What a nanobody meets on the edge of TusC

TusC, here from a Gammaproteobacteria bacterium, is one of the proteins that relay sulfur for tRNA modification in bacteria. The site considered here joins two unlike surfaces. One is a helix with oily side chains on its face and acids around them. The other is an exposed strand whose backbone can still form hydrogen bonds, lined with more oily side chains. A binder has to bury grease without stranding charge, and also satisfy that backbone. Everything here is computed: the structures are models, and the outcomes come from predicted interface scores, not measured affinities.

The binder is a nanobody, and both chains are numbered sequentially from their first residue.

Target, TusC: MRSVLYLVRRPPGLAANESIEMMLVSGVFEQPATVLFLDDGVWQLAAGQDASRVGRKDTAKALGALATYGVEALYVHAASAAARGIAPRDVTLTVDWIDDDGATRLLHGADVVITD

Starting nanobody: QVQLQESGGGLVQAGGSLRLSCAASGGTLSNAIAAWFRQAPGKAREFAAGIDFSSGSTDYEDSVKGRFTISRDNAKNTMYLQMNSLKPEDTAVYYCAALIQIRITPSGRRILELYWGKGTQVTVSS

Folding the sequences together gives this model.
């Protein structure tokens, strides 16, 4: 079994939801996984930040299902969030906030990197 | 560069069968994880069936188990969805998706990218 890192870089939307669901499909094959939200992907965590918030309830439900599919850890790139005005109080999921060095360590520690 | 192209959609009577194809170009499915998703009118796009091309392992949404069969053809770089005993509820746009290896680093790390096809319409009349 190898370590897998999912990079979520795209903002909320139909493509973003489908990408999360495809990540869940890969988890069915029992690969341990970590998710890092960075760049515009951090918008997927911000329940009150998106003008299309009504459509984002499905995204929050999909993200909540990640643990069910064997995703053990969720991370957010702090600089990406700060650049977009997203504070910890804006995020309903339990995520670890990491700096550039933390993101680099996740990338270097993964056997497989999946990006959207 | 990498593209996924669905085909095989159409109009079919309830109880009938269709076979969908998803051909990849610009990348190989041989070590991919691939899947079919579907989007019914007014609903979210939802997983239907998935396959790990390297192991041959498959997984299905409960509503299609026993009726749909996902398969692979490595030589043609193509994934298929055989849909039998079709119901009006199966009416949807069907999309293929794949996690395709685009690079291996010198240290052996596999870099996979997610690709989506543009979809093919399946309509099941009662």
């Amino acid at each position: 079994m190898r370590s897998v890192l999912y990079l979520v870089r795209r903002p909320p939307g139909l493509a973003a939801n489908e990408s999360i669901e495809m990540m869940l499909v890969s988890g069915v094959f029992e690969q341990p996984a970590t998710v890092l939200f960075l760049d515009d992907g951090v918008w997927q965590l911000a329940a009150g930040q998106d003008a299309s918030r009504v459509g984002r309830k499905d995204t929050a439900k999909a993200l909540g299902a990640l643990a069910t599919y064997g995703v053990e850890a969720l991370y957010v790139h702090a600089a990406s969030a700060a650049a977009r005005g997203i504070a910890p109080r804006d995020v309903t999921l339990t995520v670890d906030w990491i700096d550039d060095d933390g993101a680099t360590r996740l990338l270097h520690g993964a056997d497989v990197v999946i990006t959207d | 560069q990498v593209q996924l192209q669905e085909s095989g959609g159409g109009l079919v009577q309830a109880g009938g069968s269709l076979r969908l194809s998803c051909a990849a170009s610009g990348g190989t499915l041989s070590n991919a994880i691939a899947a079919w998703f579907r989007q019914a009118p007014g609903k979210a796009r939802e997983f239907a069936a998935g396959i790990d091309f390297s192991s041959g392992s498959t997984d299905y949404e409960d509503s299609v188990k026993g009726r749909f069969t996902i398969s692979r053809d490595n030589a043609k770089n193509t994934m298929y969805l055989q849909m039998n005993s079709l119901k009006p509820e199966d009416t949807a746009v069907y999309y293929c998706a794949a996690l395709i290896q685009i690079r291996i680093t010198p240290s052996g790390r596999r870099i996979l990218e997610l690709y989506w096809g543009k979809g093919t319409q399946v309509t099941v009349s009662s």

On the target, M22, V25 and F29 form the oily helix face, with E18, E21 and E30 nearby. The strand runs through V112, V113, I114 and T115, and R2 adds a positive charge close by. In the starting design, I33, A35 and F37 of the binder cover the helix, while R45 forms a salt bridge with the target's E18. The binder's long CDR3 lies along the strand: R110, L112 and L114 form backbone hydrogen bonds with it, and R109 reaches the loop at L107 to A110. This design is the first reference.

The first variant carries I111→S/L112→Y, both in CDR3. I111 packs against the target's V113. L112 covers V112 and I114, and its backbone hydrogen-bonds with V113 and T115. The calculation strongly disfavors the pair, so the reference is unchanged. The model finds no reliable placement for the variant, which leaves no new contacts to read. A likely factor is that serine is too small and polar to replace isoleucine's oily contact with V113.

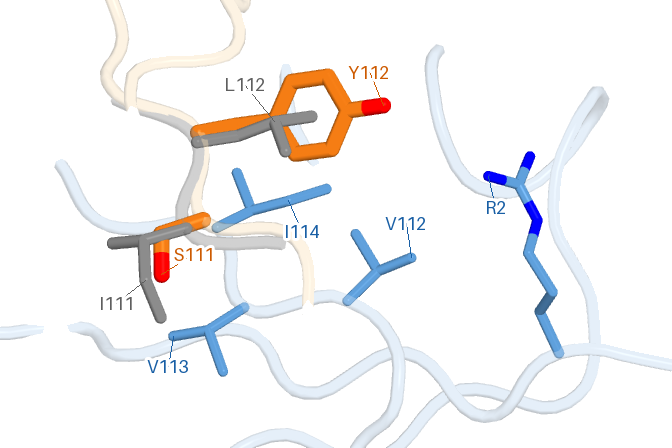
Close-up of L112→Y and I111→S, with the old side chains gray, the new ones orange and the target's R2, V112, V113 and I114 blue. Dashes in these pictures mark polar contacts in a single prediction; only those that persist from model to model count as bonds in the text.

Next comes I51→Y/D52→F/L114→I. In CDR2, I51 only grazes the target's F29, while D52 packs against it. In CDR3, L114 rests on S19 and M22 and forms a backbone hydrogen bond with T115. Predicted affinity is lower, and the reference stays. Again the modelled complex is too uncertain to show what the new side chains touch, so the contacts can't say which mutation is at fault.

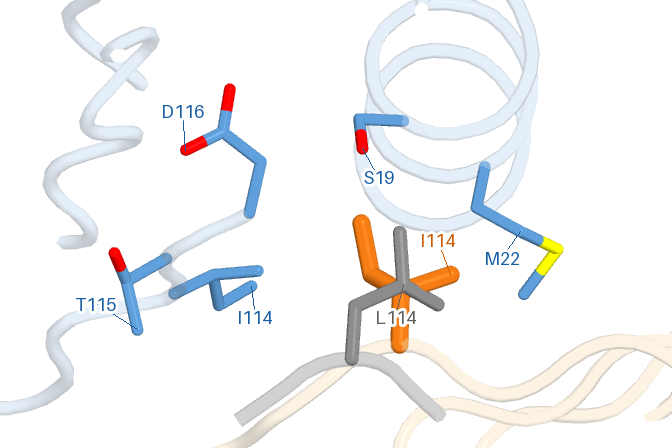
Close-up of L114→I, with the target's S19, M22, I114, T115 and D116.

The following variant combines D52→N with R109→Q. D52 sits against the target's F29. R109, in CDR3, hydrogen-bonds to the backbone of L107, H108 and A110 and packs on H108, A110 and V113. Predicted affinity is higher, and this variant becomes the reference, with N52 and Q109. N52 still packs on F29, and D59 now reaches F29 too. Q109 keeps its hydrogen bonds to the backbone of L107 and A110 but loses the rest, and L114 loses its backbone bond with T115. Perhaps a neutral side chain suits this loop because it can serve the backbone without burying a charge, though the two mutations aren't separated.

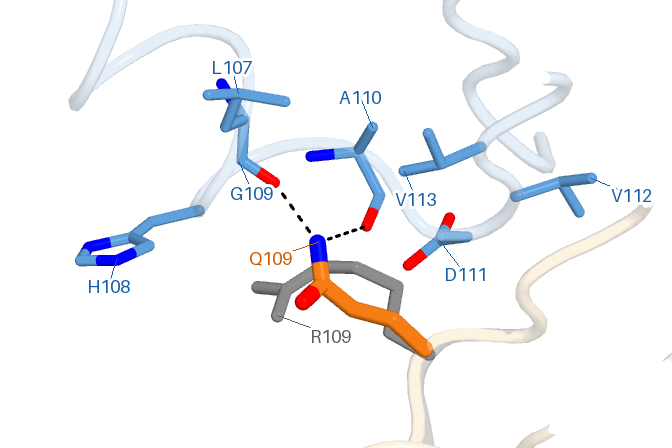
Close-up of R109→Q, with the target's L107, H108, G109, A110, D111, V112 and V113.

G108→M/L112→R/E113→D changes three CDR3 positions. G108 barely meets the target's D111, L112 covers V112 and I114 as before, and E113 packs on T115. The variant falls far below the reference in predicted affinity and is not carried forward. Yet it gains contacts: R112 forms a salt bridge with E30 while keeping L112's packing and backbone bonds, D113 hydrogen-bonds to T115, and Q109 adds a hydrogen bond to the backbone of H108. M108 does no more than G108 did. One plausible cost is holding arginine's charge against the oily V112 and I114.

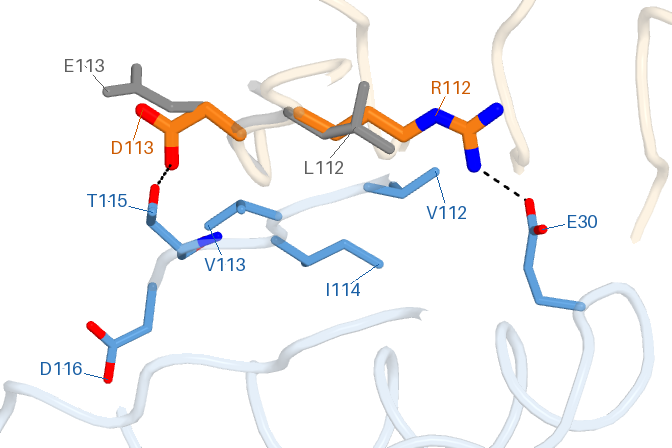
Close-up of L112→R and E113→D, with the target's E30, V112, V113, I114, T115 and D116.

R110→P comes with E113→D. R110 lies close to the target's R2, an unfavorable pairing of like charges, but its backbone hydrogen-bonds with D111 and V113 and its side chain packs on V112. E113 touches T115. The calculation disfavors this variant by a wide margin, and the reference holds. No dependable pose emerges. Proline lacks the backbone N–H of other residues, so it may be a poor fit where the backbone does the binding.

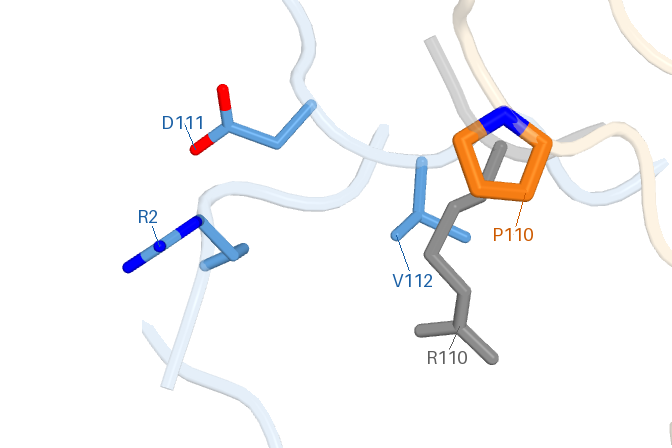
Close-up of R110→P, with the target's R2, D111 and V112.

Q109→R/R110→Q puts arginine back at 109 and removes it from 110. Q109 bonds to the backbone of L107 and A110; R110 has the backbone bonds and the awkward neighbor just described. Predicted affinity is much lower, and the reference remains. On paper the contacts look richer: R109 regains H108 and V113, and Q110 hydrogen-bonds to the target's R2 while keeping the backbone bonds. The contacts therefore don't explain the drop, and the two mutations can't be told apart.

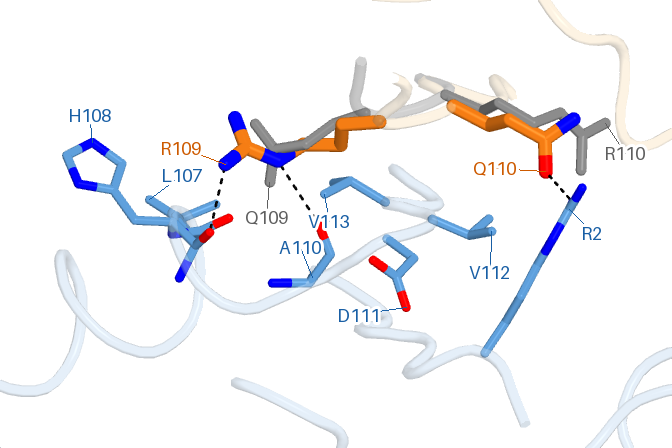
Close-up of Q109→R and R110→Q, with the target's R2, L107, H108, A110, D111, V112 and V113.

The next variant is N52→T/D59→K/R110→P. N52 packs on the target's F29, D59 on V28 and F29, and R110 holds the strand through its backbone. This one is disfavored by the calculation, and the reference is kept. T52 and K59 touch what their predecessors touched. P110 keeps its backbone bond with V113 but loses the one with D111, and S57 comes away from F29. The lost backbone bond is a reasonable suspect, as proline has less to offer there.

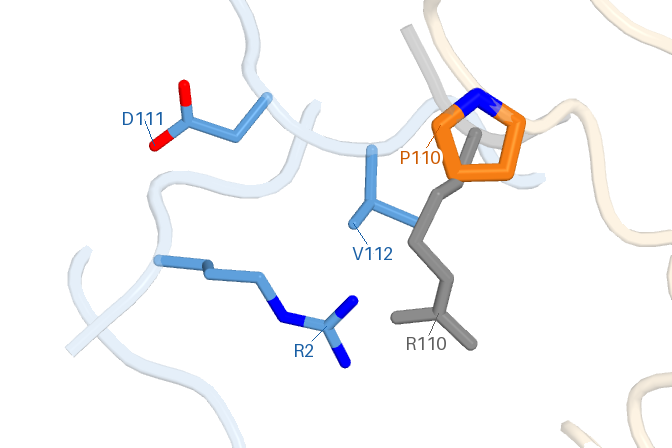
Close-up of R110→P, with the target's R2, D111 and V112.

N52→R/D59→N/L114→I tests CDR2 and the end of CDR3 together. N52 packs on F29, D59 on V28 and F29, and L114 on S19 and M22. Predicted affinity barely moves, so the reference stays in place. R52 hydrogen-bonds to the backbone of F29 and forms a salt bridge with E30, but it also comes near the target's R2. N59 lets go of F29, while I114 spreads to M23 and I114 of the target. The repulsion between R52 and R2 may offset some of these gains.

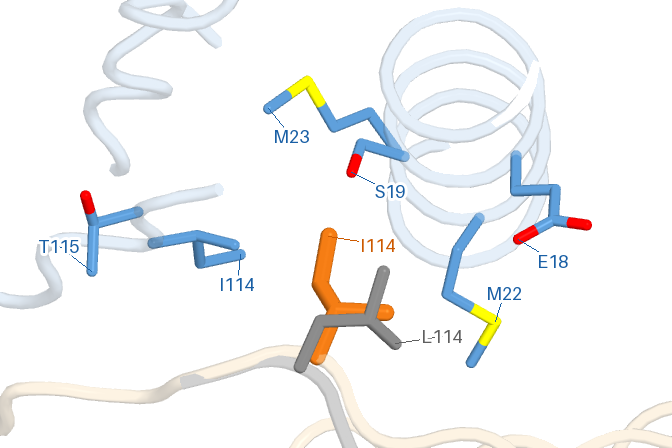
Close-up of L114→I, with the target's E18, S19, M22, M23, I114 and T115.

Q109→R returns, now with L112→F. Q109 bonds to the loop backbone at L107 and A110, and L112 covers V112 and I114 while its backbone pairs with V113 and T115. The variant is predicted to bind far less well, and the reference does not change. F112 reproduces every contact of L112. R109 keeps the hydrogen bonds and adds packing on H108 and V113, while D59 loses F29. Nothing in these contacts accounts for so large a loss.

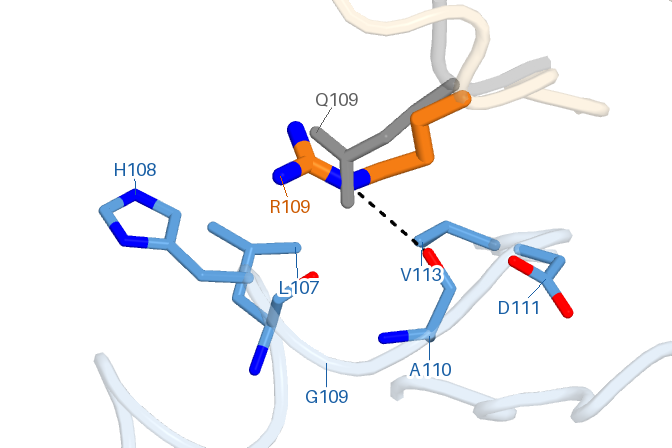
Close-up of Q109→R, with the target's L107, H108, G109, A110, D111 and V113.

T58→S/Q109→Y pairs a small CDR2 change with a large CDR3 one. T58 just brushes the target's F29, and Q109 hydrogen-bonds to the backbone of L107 and A110. Predicted affinity drops sharply, leaving the reference as it was. The variant has no trustworthy modelled pose. Tyrosine is bulkier than glutamine and has a different polar group, so it may not replace those backbone bonds.

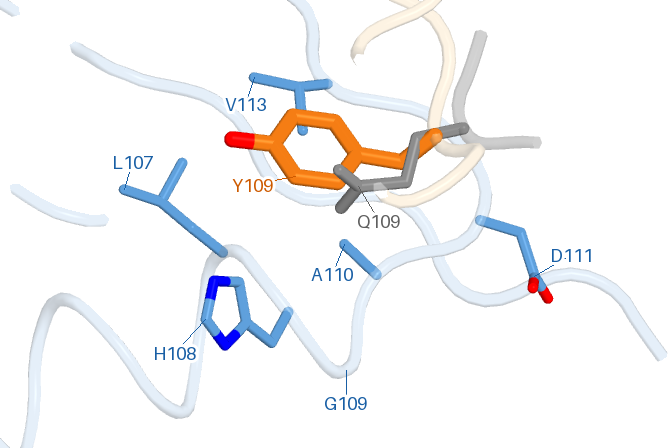
Close-up of Q109→Y, with the target's L107, H108, G109, A110, D111 and V113.

A35→W/E113→Y introduces two big aromatics. A35, in CDR1, packs on the target's M22; E113 packs on T115. The calculation disfavors the variant, and the reference is retained. The whole binder shifts: W35 now packs on M23 and V28 and hydrogen-bonds to S26, while I33 loses S26 and E30 and F37 loses E21. Y113 still meets T115. Tryptophan is probably too large for a place that alanine fills closely.

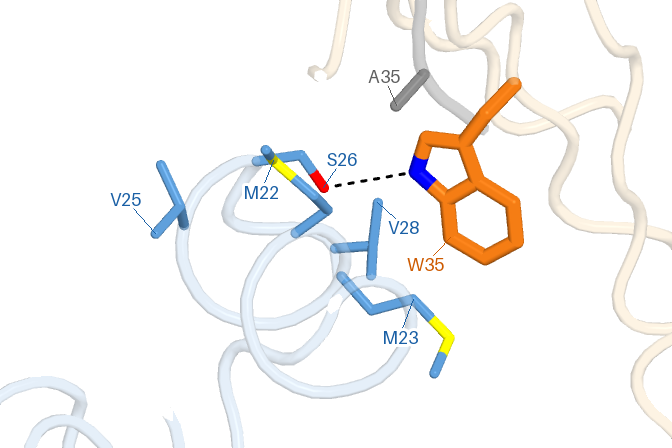
Close-up of A35→W, with the target's M22, M23, V25, S26 and V28.

N52→V/E113→L makes two polar positions oily. N52 lies on the target's F29 and E113 on T115. The calculation sees hardly any difference, and the reference stands. V52 still packs on F29, L113 keeps T115 and adds D116, and I33 loses E30. Because the contacts change so little, a near-tie is unsurprising.

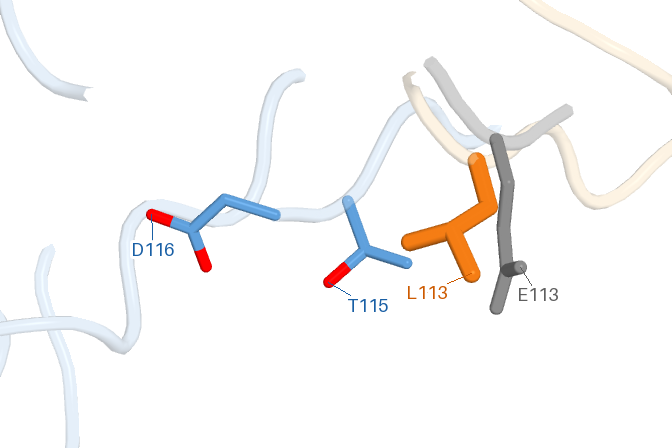
Close-up of E113→L, with the target's T115 and D116.

G50→R/L112→Y/L114→P spans CDR2 and CDR3. G50 hardly meets the target's F29. L112 covers V112 and I114, with backbone bonds to V113 and T115, and L114 packs on S19 and M22. Predicted affinity is higher, and the reference now carries R50, Y112 and P114. R50 packs on V25 and V28 and hydrogen-bonds to the backbone of L24. Y112 keeps all of L112's contacts and adds F29; P114 keeps M22 and trades S19 for D116. I33 and A35 also move onto V25. Tyrosine's ring, able to lie against F29, may help, but the three mutations arrive together and none can claim the gain.

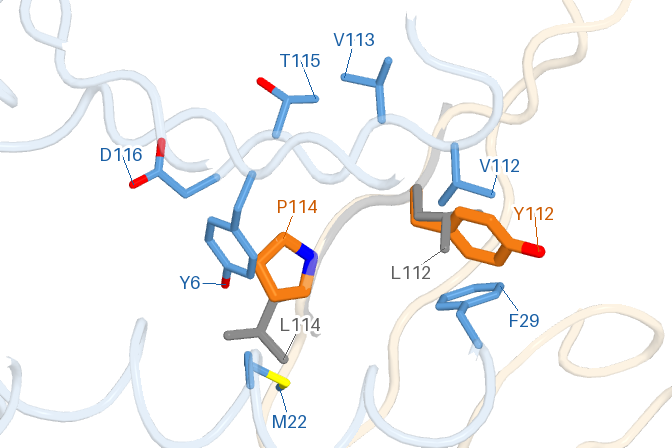
Close-up of L112→Y and L114→P, with the target's Y6, M22, F29, V112, V113, T115 and D116.

In R110→Y/I111→V, R110 sits near the target's R2 and forms backbone bonds with D111 and V113, while I111 packs on V113. The outcome is about level, so the reference is not replaced. Y110 keeps both backbone bonds and removes the like charge, while the smaller V111 only skims V113 and T115. A small relief at one position may be balanced by a small loss at the other.

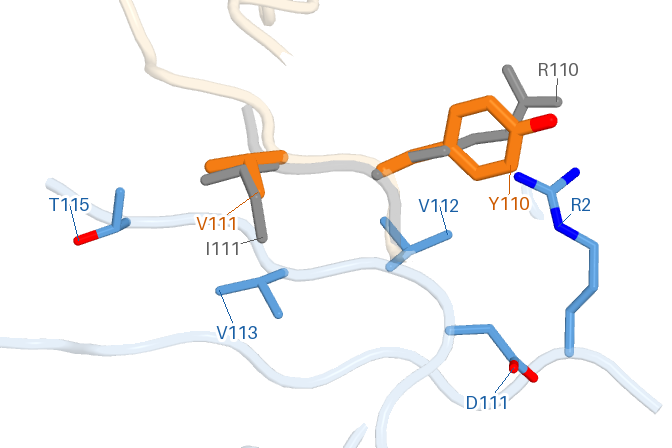
Close-up of R110→Y and I111→V, with the target's R2, D111, V112, V113 and T115.

N52→S/P114→D follows. In the current pose N52 merely brushes the target's V28, and P114 packs on M22 and D116. Predicted affinity is lower, and the reference is unchanged. S52 touches nothing steadily. D114 hydrogen-bonds to S19 and packs on S19 and M22, but I33 and A35 lose V25, and R50 loses its bond to the backbone of L24. An acid placed near the target's own D116 is a likely burden.

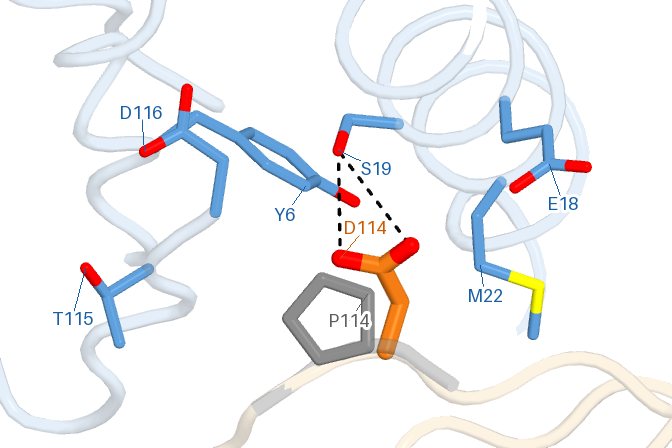
Close-up of P114→D, with the target's Y6, E18, S19, M22, T115 and D116.

A97→G/Y115→D touches the CDR3 residues facing the helix. A97 packs on the target's M22, and Y115 makes slight contact with it. The calculation strongly disfavors the pair, and the reference persists. With no settled pose, the new contacts are unknown. Both mutations remove oily surface near M22, which may be part of the cost.

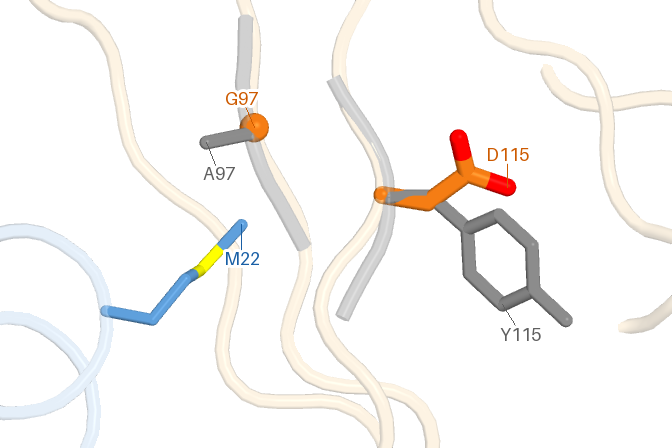
Close-up of A97→G and Y115→D, with the variant laid onto the earlier design's pose, near the target's M22.

R50→G/S55→F returns position 50 to glycine and puts an aromatic in CDR2. R50 bonds to the backbone of the target's L24 and packs on V25 and V28; S55 has no steady contact. Predicted affinity is far higher, and the reference now has G50 and F55. G50 only grazes F29, and F55 touches the target no more than S55 did. I33 regains S26 and E30 and F37 regains M22, while R45 loses a salt bridge with E21 and L99 loses V25. These modest exchanges don't explain so large a gain, nor do they show which mutation drives it.

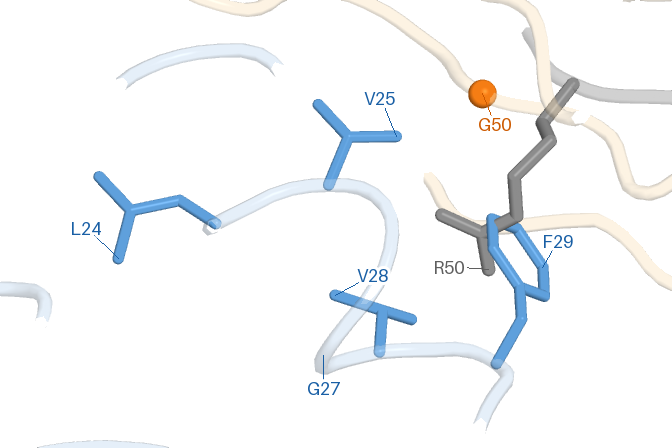
Close-up of R50→G, with the target's L24, V25, G27, V28 and F29.

I51→V/S57→N/Y112→R changes two CDR2 residues and one in CDR3. I51 grazes the target's F29, S57 packs on it, and Y112 covers V112 and I114 while its backbone bonds with V113 and T115. The variant is predicted to be far weaker, and the reference survives. V51 behaves like I51, N57 barely reaches F29, and I33 loses V25. R112 keeps the strand contacts and gains a salt bridge with E30. That bridge may not repay the cost of setting a charge among oily side chains.

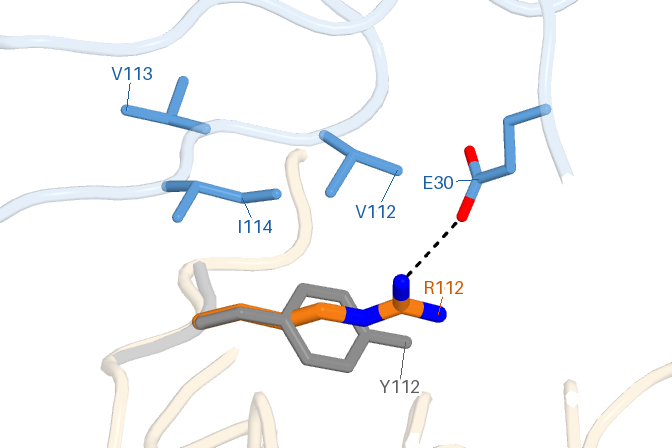
Close-up of Y112→R, with the target's E30, V112, V113 and I114.

The best design overall is therefore the variant that brought in G50 and F55. It differs from the starting nanobody by D52→N, S55→F, R109→Q, L112→Y and L114→P, and its predicted affinity is far higher than the start's.

Best design: QVQLQESGGGLVQAGGSLRLSCAASGGTLSNAIAAWFRQAPGKAREFAAGINFSFGSTDYEDSVKGRFTISRDNAKNTMYLQMNSLKPEDTAVYYCAALIQIRITPSGQRIYEPYWGKGTQVTVSS

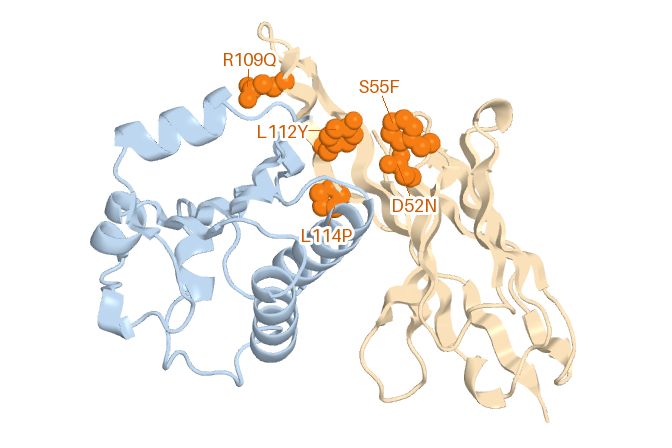
The whole final complex, with the target pale blue, the binder pale orange and the side chains that differ from the start shown as orange spheres.

What does this target want from a binder? The predictions favor an oily cover for the helix: I33, A35 and F37 around M22, V25 and F29, with R45 paired to E18. Position 35 seems to need a small residue, since the variant with tryptophan shifts the pose and scores worse. A97 and Y115 are best left alone, though they were only changed together.

Along the strand, backbone hydrogen bonds matter as much as side chains. Avoid proline at 110, which sits in two losing variants; tyrosine there is tolerated. Keep 111 oily: valine passes, while the variant with serine fails badly. At 112, choose a side chain that can cover V112 and I114. Tyrosine is in the best design, but it also appears in the failed pair with S111, so its surroundings count. Arginine at 112 loses heavily both times, despite its salt bridge with E30.

At 109, glutamine is the safest choice. Arginine and tyrosine both fare far worse in its place, always alongside other mutations. At 114, proline is in the best design, isoleucine gives mixed results, and aspartate is in a losing pair. Position 52 accepts asparagine, and variants with valine or arginine come out level. Position 113 gives no clear lesson.

Finally, not every gain can be read from contacts. Glycine at 50 with phenylalanine at 55 is strongly favored as a pair, yet F55 has no steady contact with the target. Treat that pair as a useful lead rather than a rule, and be wary of any added charge that makes a new bond on oily ground.